# Minibinder mutations at the strand surface of an ester cyclase

The binder covered a surface formed mostly by β-strands on an ester cyclase from Pseudomonadota, where valine, methionine and aromatic side chains lay among arginines. None of these binders was made or assayed, and all structures and outcomes were computed.

Target sequence: MTEIQTNTAIVIAFYEAFARADLAAFDCILAPDWVNHPADPGRENTPEGFKGGVQDFHEAFQGFRLERDALVAQGDLVVCRITMTGRHVKALGPWQPSGRMVRFHGMDMHRLRAGRIVETWHFERLQSD

Starting binder, 66 residues: MLSEEDREQARELYQFFKEFLQEFKAGSPMGGDPPSPSVYERVKKFFLFLAKELGISEEDVEKFFR

Backbone model:
Amino acid sequence: MTEIQTNTAIVIAFYEAFARADLAAFDCILAPDWVNHPADPGRENTPEGFKGGVQDFHEAFQGFRLERDALVAQGDLVVCRITMTGRHVKALGPWQPSGRMVRFHGMDMHRLRAGRIVETWHFERLQSD
Amino acid sequence: MLSEEDREQARELYQFFKEFLQEFKAGSPMGGDPPSPSVYERVKKFFLFLAKELGISEEDVEKFFR
Repeated sequence: MTEIQTNTAIVIAFYEAFARADLAAFDCILAPDWVNHPADPGRENTPEGFKGGVQDFHEAFQGFRLERDALVAQGDLVVCRITMTGRHVKALGPWQPSGRMVRFHGMDMHRLRAGRIVETWHFERLQSD
Repeated sequence: MLSEEDREQARELYQFFKEFLQEFKAGSPMGGDPPSPSVYERVKKFFLFLAKELGISEEDVEKFFR
């Protein structure tokens, strides 16, 4: 497998672990010194803090689902457009629960090195019907 | 050089990012700060790459970033 193919597979595994709340899987996906831009609300900017953030998303959004809408790999970057959905039932950062099904549109940029994600930039936009 | 399938995905990312540019410049709604200069330049470099693959002028990308 090429480096790009390997990096793409790692990022796909990242989203599969996120969708399942498979926290232990992140130990093979994120580098120990991985950094998030930004860290999840109220969490440390570390892989362990990120695992807490994943749990926060699943608790805030009942029936949480994540779809990868687009993926482009170039050099050491893999960039994804994603859509997340769920019933918003618990506060998450600045977002107060509506009790309704909501949709998040996001873009994540992952930088990889030696088969691990070392840095992530992410942007989200909450959308409701 | 991207395949036709990858080029279509690149187009989706490029259009989506244009919609997010104000949020990117202002910082994440999730409470993140505005991007540092180095993060800003890396994001810009990636979108210059997408523009090149899509036949979009470098000037159009520069306009969205400053």

In the starting design, binder helix 1 laid Leu13, Phe16 and Phe17 around target Met107, while helix 2 set Phe46 against target Val72, Val79 and Met109. The loop between the helices reached target Trp95. Each variant carried binder mutations made on the current lead, the best design up to that point, and was compared with it.

## 1. Positions 17 and 42

The variant combining Phe17 to Ala and Arg42 to Asn was predicted to lose affinity and was set aside. Ala17 still touched target Met107. On helix 2, Asn42 exchanged arginine's salt bridge to target Asp76 for hydrogen bonds to the backbone of target His37 and His122. The binder shifted, gaining some contacts and losing others, so no single cause stood out.

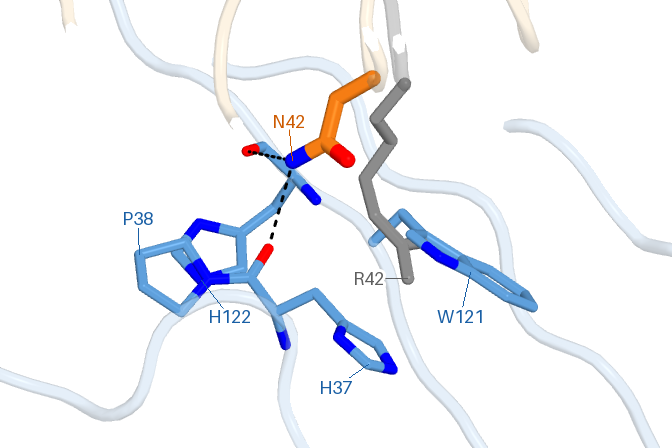
Arg42 to Asn, with the old binder laid onto the new pose, the old side chain gray, the new one orange, and target His37, Pro38, Trp121 and His122 blue. Here and below, any dashes link polar atoms that lie close in one sampled model; some don't hold up in repeat predictions, and the text doesn't count them.

## 2. Positions 13, 46 and 47

Leu13 to Met, Phe46 to Ala and Phe47 to Gln appeared to leave predicted affinity lower, and were dropped. The original side chains had together covered target Val72, Val79, Met107 and Met109. The variant could not be placed reliably, perhaps because helix 2 had lost so much hydrophobic surface.

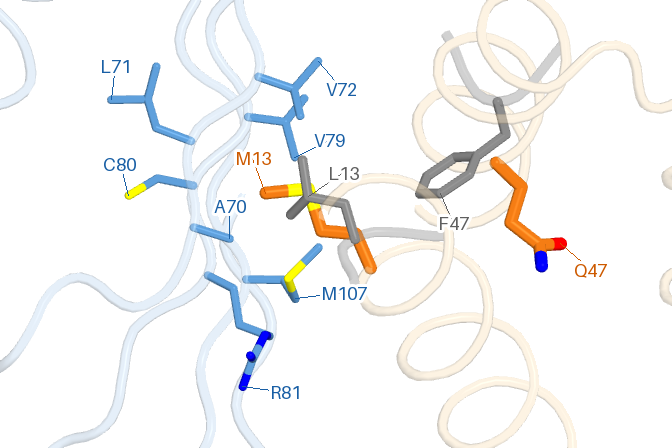
Leu13 to Met and Phe47 to Gln, with target Val72, Val79 and Met107.

## 3. Positions 5 and 46

The computed effect of Glu5 to His and Phe46 to Val was detrimental, so the current lead stood. Glu5, early in helix 1, had no regular partner on the target. No dependable pose emerged, though valine may have been too short to span target Val72, Val79 and Met109 as the ring had.

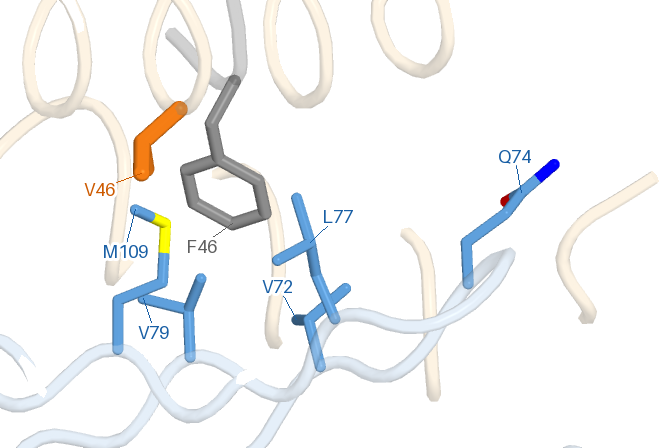
Phe46 to Val, with target Val72, Val79 and Met109.

## 4. Positions 27 and 42

Modelling indicated that Gly27 to Asp and Arg42 to Asn weakened the interface, and the variant was discarded. Gly27 had sat in the loop without lasting target contact, while Arg42 had met target Asp76 and Trp121. Losing the salt bridge or the loop's flexibility could have mattered, but the new pose was too uncertain to tell.

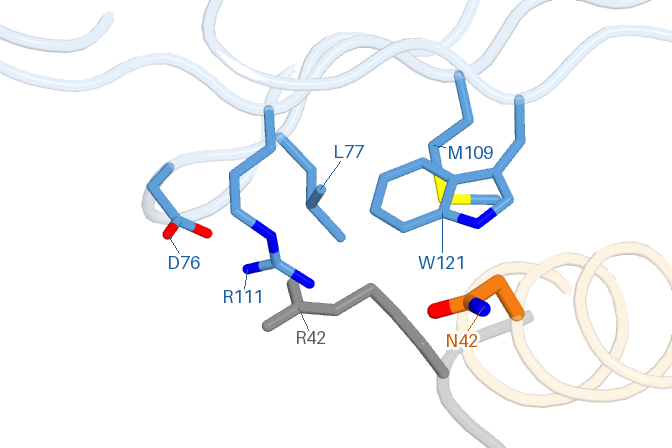
Arg42 to Asn, with target Asp76, Arg111 and Trp121.

## 5. Positions 19 and 47

Glu19 to Phe and Phe47 to Tyr were predicted to make the design bind worse, and were not kept. Glu19 on helix 1 had formed a backbone hydrogen bond with target Arg125, and Phe47 had rested on target Met107. Without a trustworthy pose, the contacts could not explain the loss.

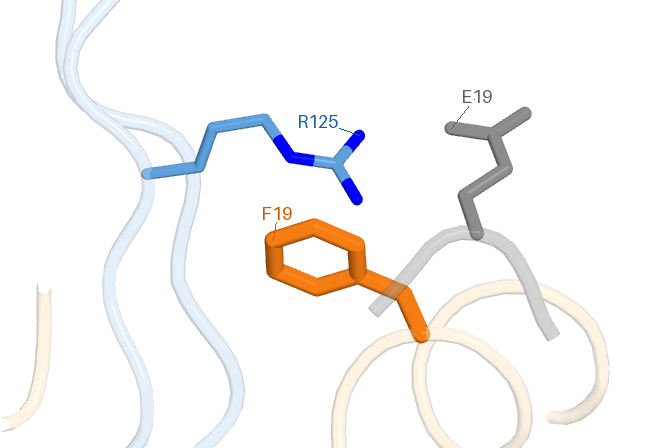
Glu19 to Phe and target Arg125, with the variant laid onto the earlier pose.

## 6. Positions 20, 39 and 46

With Phe20 to Met, Val39 to Ile and Phe46 to Val in place, predicted binding fell, and the current lead remained. Phe20 had leaned on target Arg125, and Val39 on target Trp121. As in the other variants that removed the Phe46 ring, no clear pose formed. This suggested that the ring mattered, although it was never changed alone.

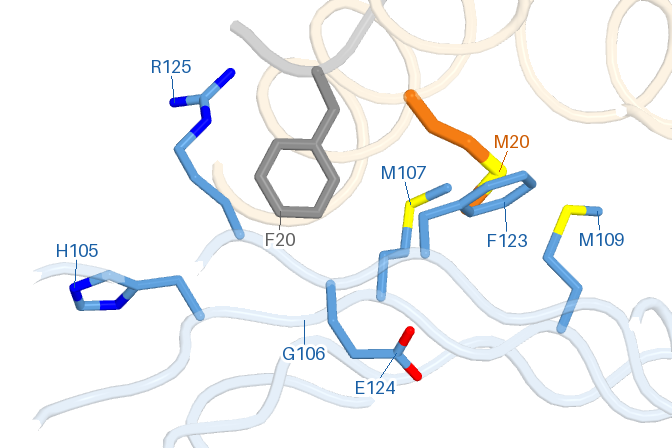
Phe20 to Met and target Met107, Phe123 and Arg125, with the variant laid onto the earlier pose.

## 7. Positions 9, 17 and 19

The variant with Gln9 to Ala, Phe17 to Leu and Glu19 to Asn was expected to lose affinity and was rejected. Ala9 stayed against target Ala70 but could not replace glutamine's hydrogen bond to the backbone of target Leu71. Leu17 lost target Met107, and Asn19 only grazed target Arg125. Helix 1 thus seemed to loosen at several points.

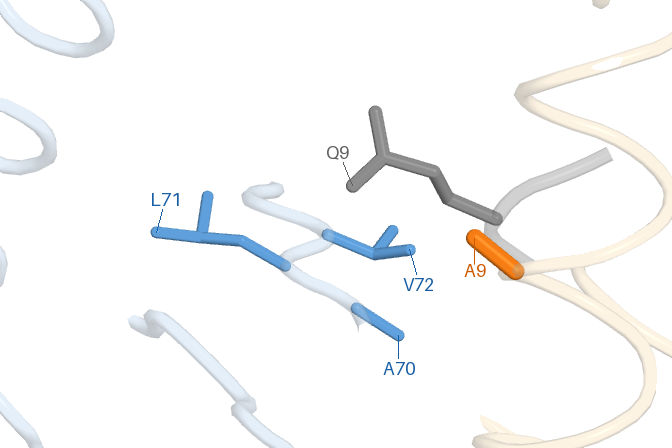
Gln9 to Ala, with target Ala70, Leu71 and Val72.

## 8. Positions 29, 30 and 39

Pro29 to Glu, Met30 to Glu and Val39 to Ile seemed to leave modelled affinity lower, and went no further. Both original loop residues had touched target Trp95, with Met30 also reaching target Pro41 and Phe57. Neither glutamate held these contacts, plausibly because charge suited that nonpolar patch poorly. Position 39 moved from target Trp121 to target His37.

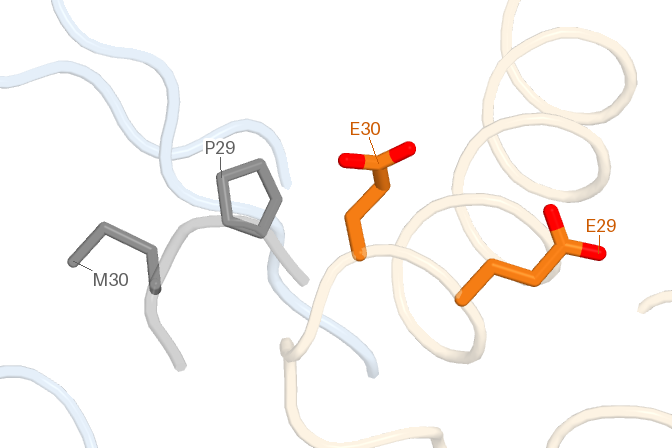
Met30 to Glu and Pro29 to Glu, with the old binder laid onto the new pose and no target residue near enough to draw.

## 9. Positions 24 and 47

For Phe24 to Tyr and Phe47 to Ile, essentially no effect on affinity was expected, and the current lead was retained. Tyr24 on helix 1 let go of target Phe123, and Ile47 of target Met107. Those contacts may have been dispensable, or offset by new packing between binder Glu23 and target Arg125.

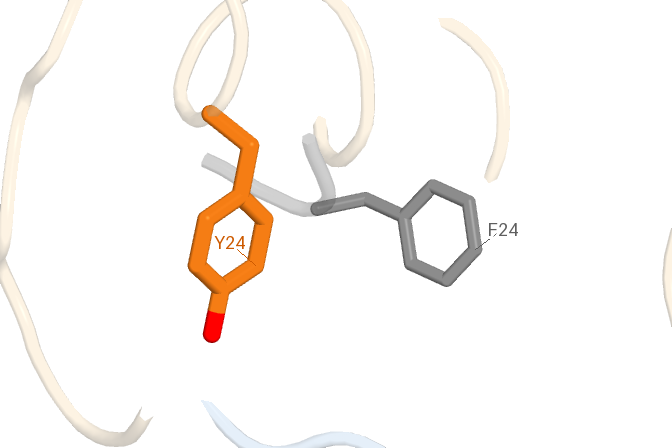
Phe24 to Tyr, with the old binder laid onto the new pose and no target residue within drawing range.

## 10. Positions 20, 23 and 49

In the calculations, Phe20 to Tyr, Glu23 to Gln and Phe49 to Leu weakened the interface, so none was adopted. Phe20 and Glu23 had both engaged target Arg125, the latter through a salt bridge that neutral glutamine could not form. Phe49 on helix 2 had lain against target Gln74. The variant's placement was unresolved, leaving the cause open.

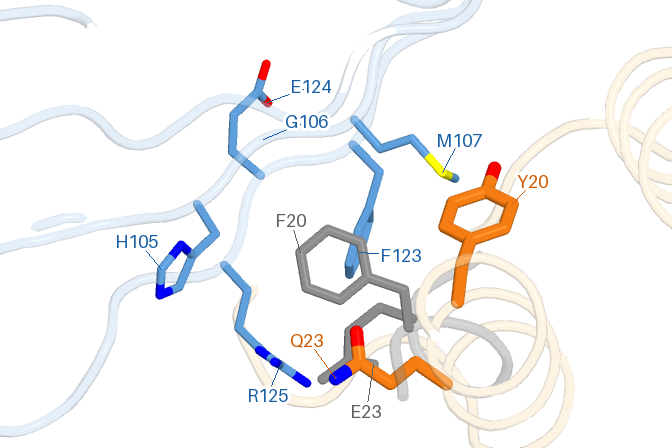
Phe20 to Tyr and Glu23 to Gln, with target Phe123, Glu124 and Arg125.

## 11. Positions 9 and 10

Gln9 to Glu and Ala10 to Thr made for a poorer predicted binder and were left behind. No reliable complex was obtained. Glutamate lacked the amide donor that Gln9 may have offered the backbone of target Leu71, and branched threonine might have crowded target Val72, which Ala10 had just brushed.

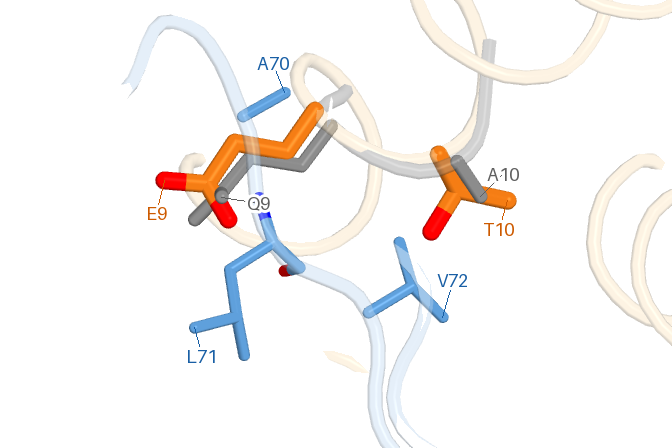
Gln9 to Glu and Ala10 to Thr, with target Ala70, Leu71 and Val72.

## 12. Positions 19 and 20

With Glu19 to Gln and Phe20 to Leu in place, computed binding stayed roughly level, and the current lead was unchanged. Gln19 lay against target Arg125 and hydrogen-bonded to it, while position 20 switched from that arginine to target Phe123. One set of contacts had apparently been traded for a comparable one.

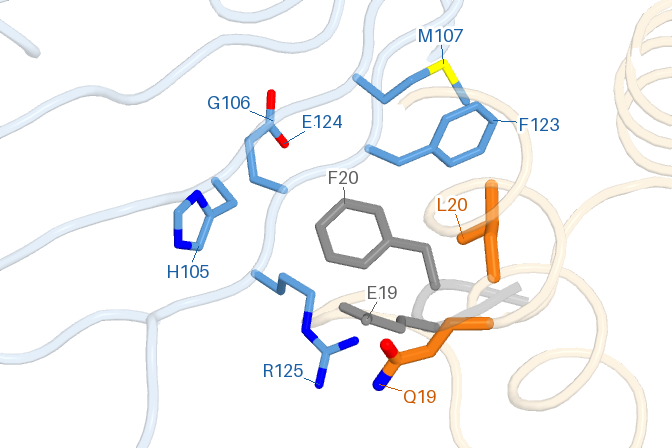
Phe20 to Leu and Glu19 to Gln, with target Met107, Phe123 and Arg125.

## 13. Positions 16 and 47

The variant pairing Phe16 to Arg with Phe47 to Leu was predicted to lose affinity and was not pursued. Phe16 had covered target Arg81, His105, Gly106 and Met107, sharing the last with Phe47. A positive charge beside target Arg81 could have been repelled, but there was no firm pose to confirm this.

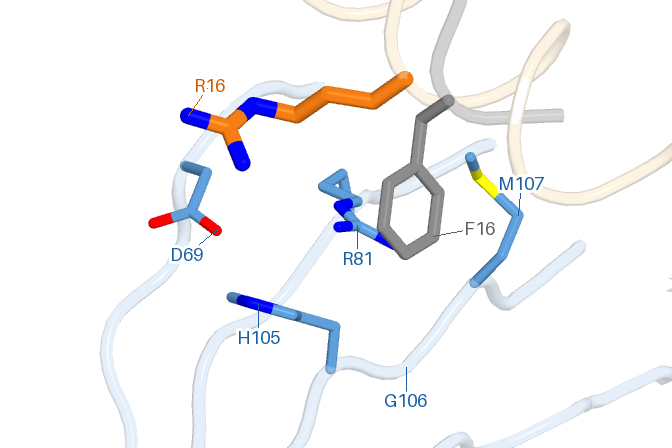
Phe16 to Arg, with target Asp69, Arg81, His105 and Met107.

## 14. Positions 17, 42 and 53

Phe17 to Ala, Arg42 to Asn and Glu53 to Leu appeared to leave predicted affinity higher, and this variant became the current lead. As in variant 1, the binder shifted, Ala17 touched target Met107, and Asn42 hydrogen-bonded to the backbone of target His37 and His122. On helix 2, Leu53 settled against target Val72 and Gln74, where glutamate had found no stable contact.

Glu53 to Leu was the only sequence difference from variant 1, so it was what turned a predicted loss into a gain, probably by extending the hydrophobic face of helix 2. Whether it needed the other two mutations was not tested.

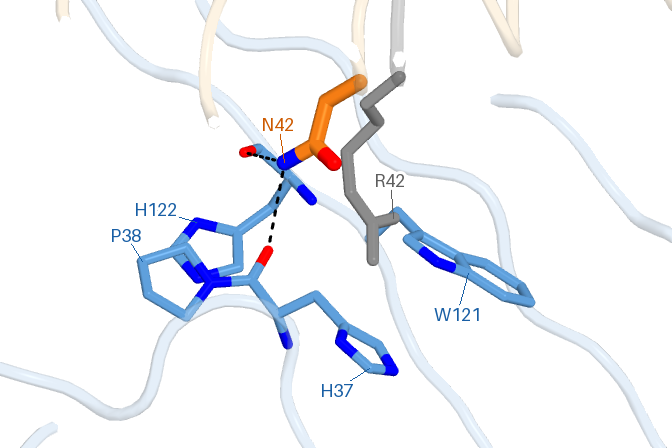
Arg42 to Asn and target His37, Pro38, Trp121 and His122, with the old binder laid onto the new pose.

## 15. Positions 16 and 47

The computed effect of Phe16 to Ser and Phe47 to Leu was strongly beneficial, and both joined the current lead. Ser16 hydrogen-bonded to target Arg81, where the ring had only rested, and still touched target Met107. Binder Phe20 gained target His105, Gly106 and Met107, which suggested that the smaller neighbour had made room for it.

Position 47 had no persistent target contact before or after. The contacts therefore pointed toward serine, but no variant isolated it, and Leu47 could have acted through the binder's own fold.

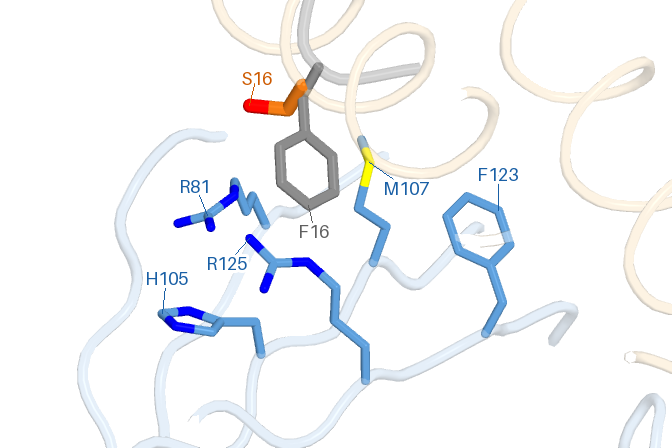
Phe16 to Ser, with target Arg81, His105 and Met107.

## 16. Positions 6, 65 and 66

Modelling suggested that Asp6 to Ala, Phe65 to Leu and Arg66 to Gln weakened the interface, and they were dropped. Position 6 on helix 1 skimmed target Val72 either way, and the two C-terminal positions never engaged the target steadily. The effect was presumably indirect, as binder Ser16, Phe20 and Phe24 lost target Met107, Gly106 and Phe123, respectively.

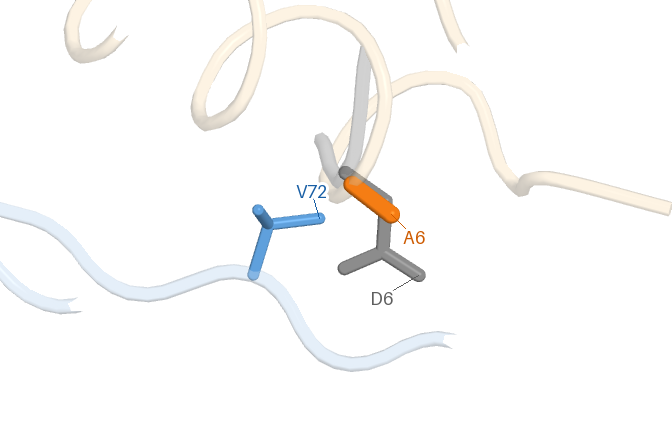
Asp6 to Ala, with target Val72.

## 17. Positions 45 and 60

Lys45 to Ala and Asp60 to Glu were expected to make the design bind worse, so the current lead stayed. On helix 2, Lys45 had stretched across target Met109 and Trp121, whereas alanine scarcely reached the methionine. That packing may have outweighed lysine's repulsion from nearby target Arg111. Position 60, on helix 3, remained outside the interface.

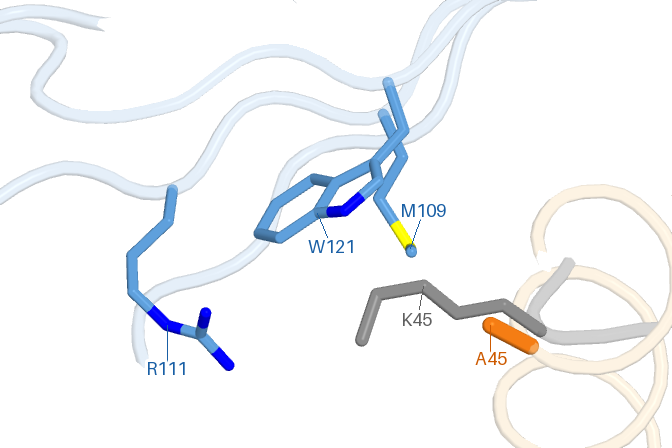
Lys45 to Ala, with target Met109, Arg111 and Trp121.

## 18. Positions 22 and 27

With Gln22 to Arg and Gly27 to Asp in place, predicted binding stayed about level, and neither was carried forward. Position 22 on helix 1 remained without a target partner, and Asp27 in the loop made only glancing contact with target Arg125. Salt bridges formed from binder Glu12 and Glu23 to target Arg81 and Arg125, respectively, but brought no evident net benefit.

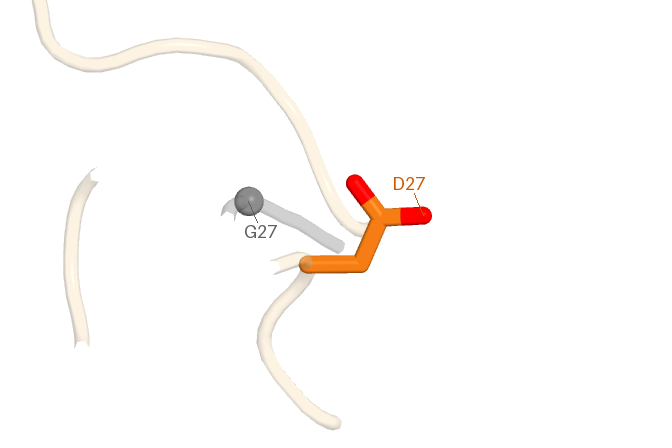
Gly27 to Asp, with no target residue close enough to draw.

## What the predictions favored

The best design was variant 15, predicted to bind far better than the start. It carried Phe16 to Ser, Phe17 to Ala, Arg42 to Asn, Phe47 to Leu and Glu53 to Leu.

Final binder: MLSEEDREQARELYQSAKEFLQEFKAGSPMGGDPPSPSVYENVKKFLLFLAKLLGISEEDVEKFFR

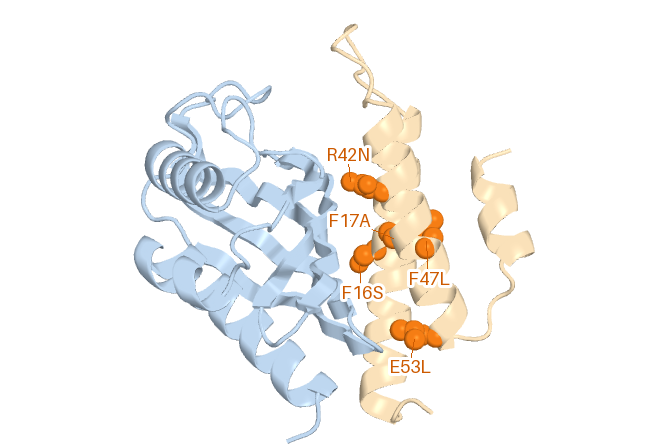
The final complex, with the target pale blue, the binder pale orange and the side chains that differ from the start as orange spheres.

The predictions favored broad hydrophobic cover of the target's strands. Binder Leu13 and Phe46 lay over target Val79 and Met107, binder Phe20 spanned target His105, Met107 and Phe123, and binder Phe49 and Leu53 extended the cover around target Gln74. Leucine at position 53 had the most direct support, since the other preferences were inferred from combined mutations.

The favored polar residues had specific partners: binder Gln9 with the backbone of target Leu71, a small Ser16 with target Arg81, and Asn42 with the backbone of target His37 and His122. Asn42 and the small Ala17 were favored only alongside Leu53. A long side chain at binder position 45 seemed to suit target Met109 and Trp121.

The predictions went against variants that shrank binder Phe46 or Lys45, replaced Gln9, put arginine at position 16 beside target Arg81, or placed glutamates in the binder loop where it had met target Trp95.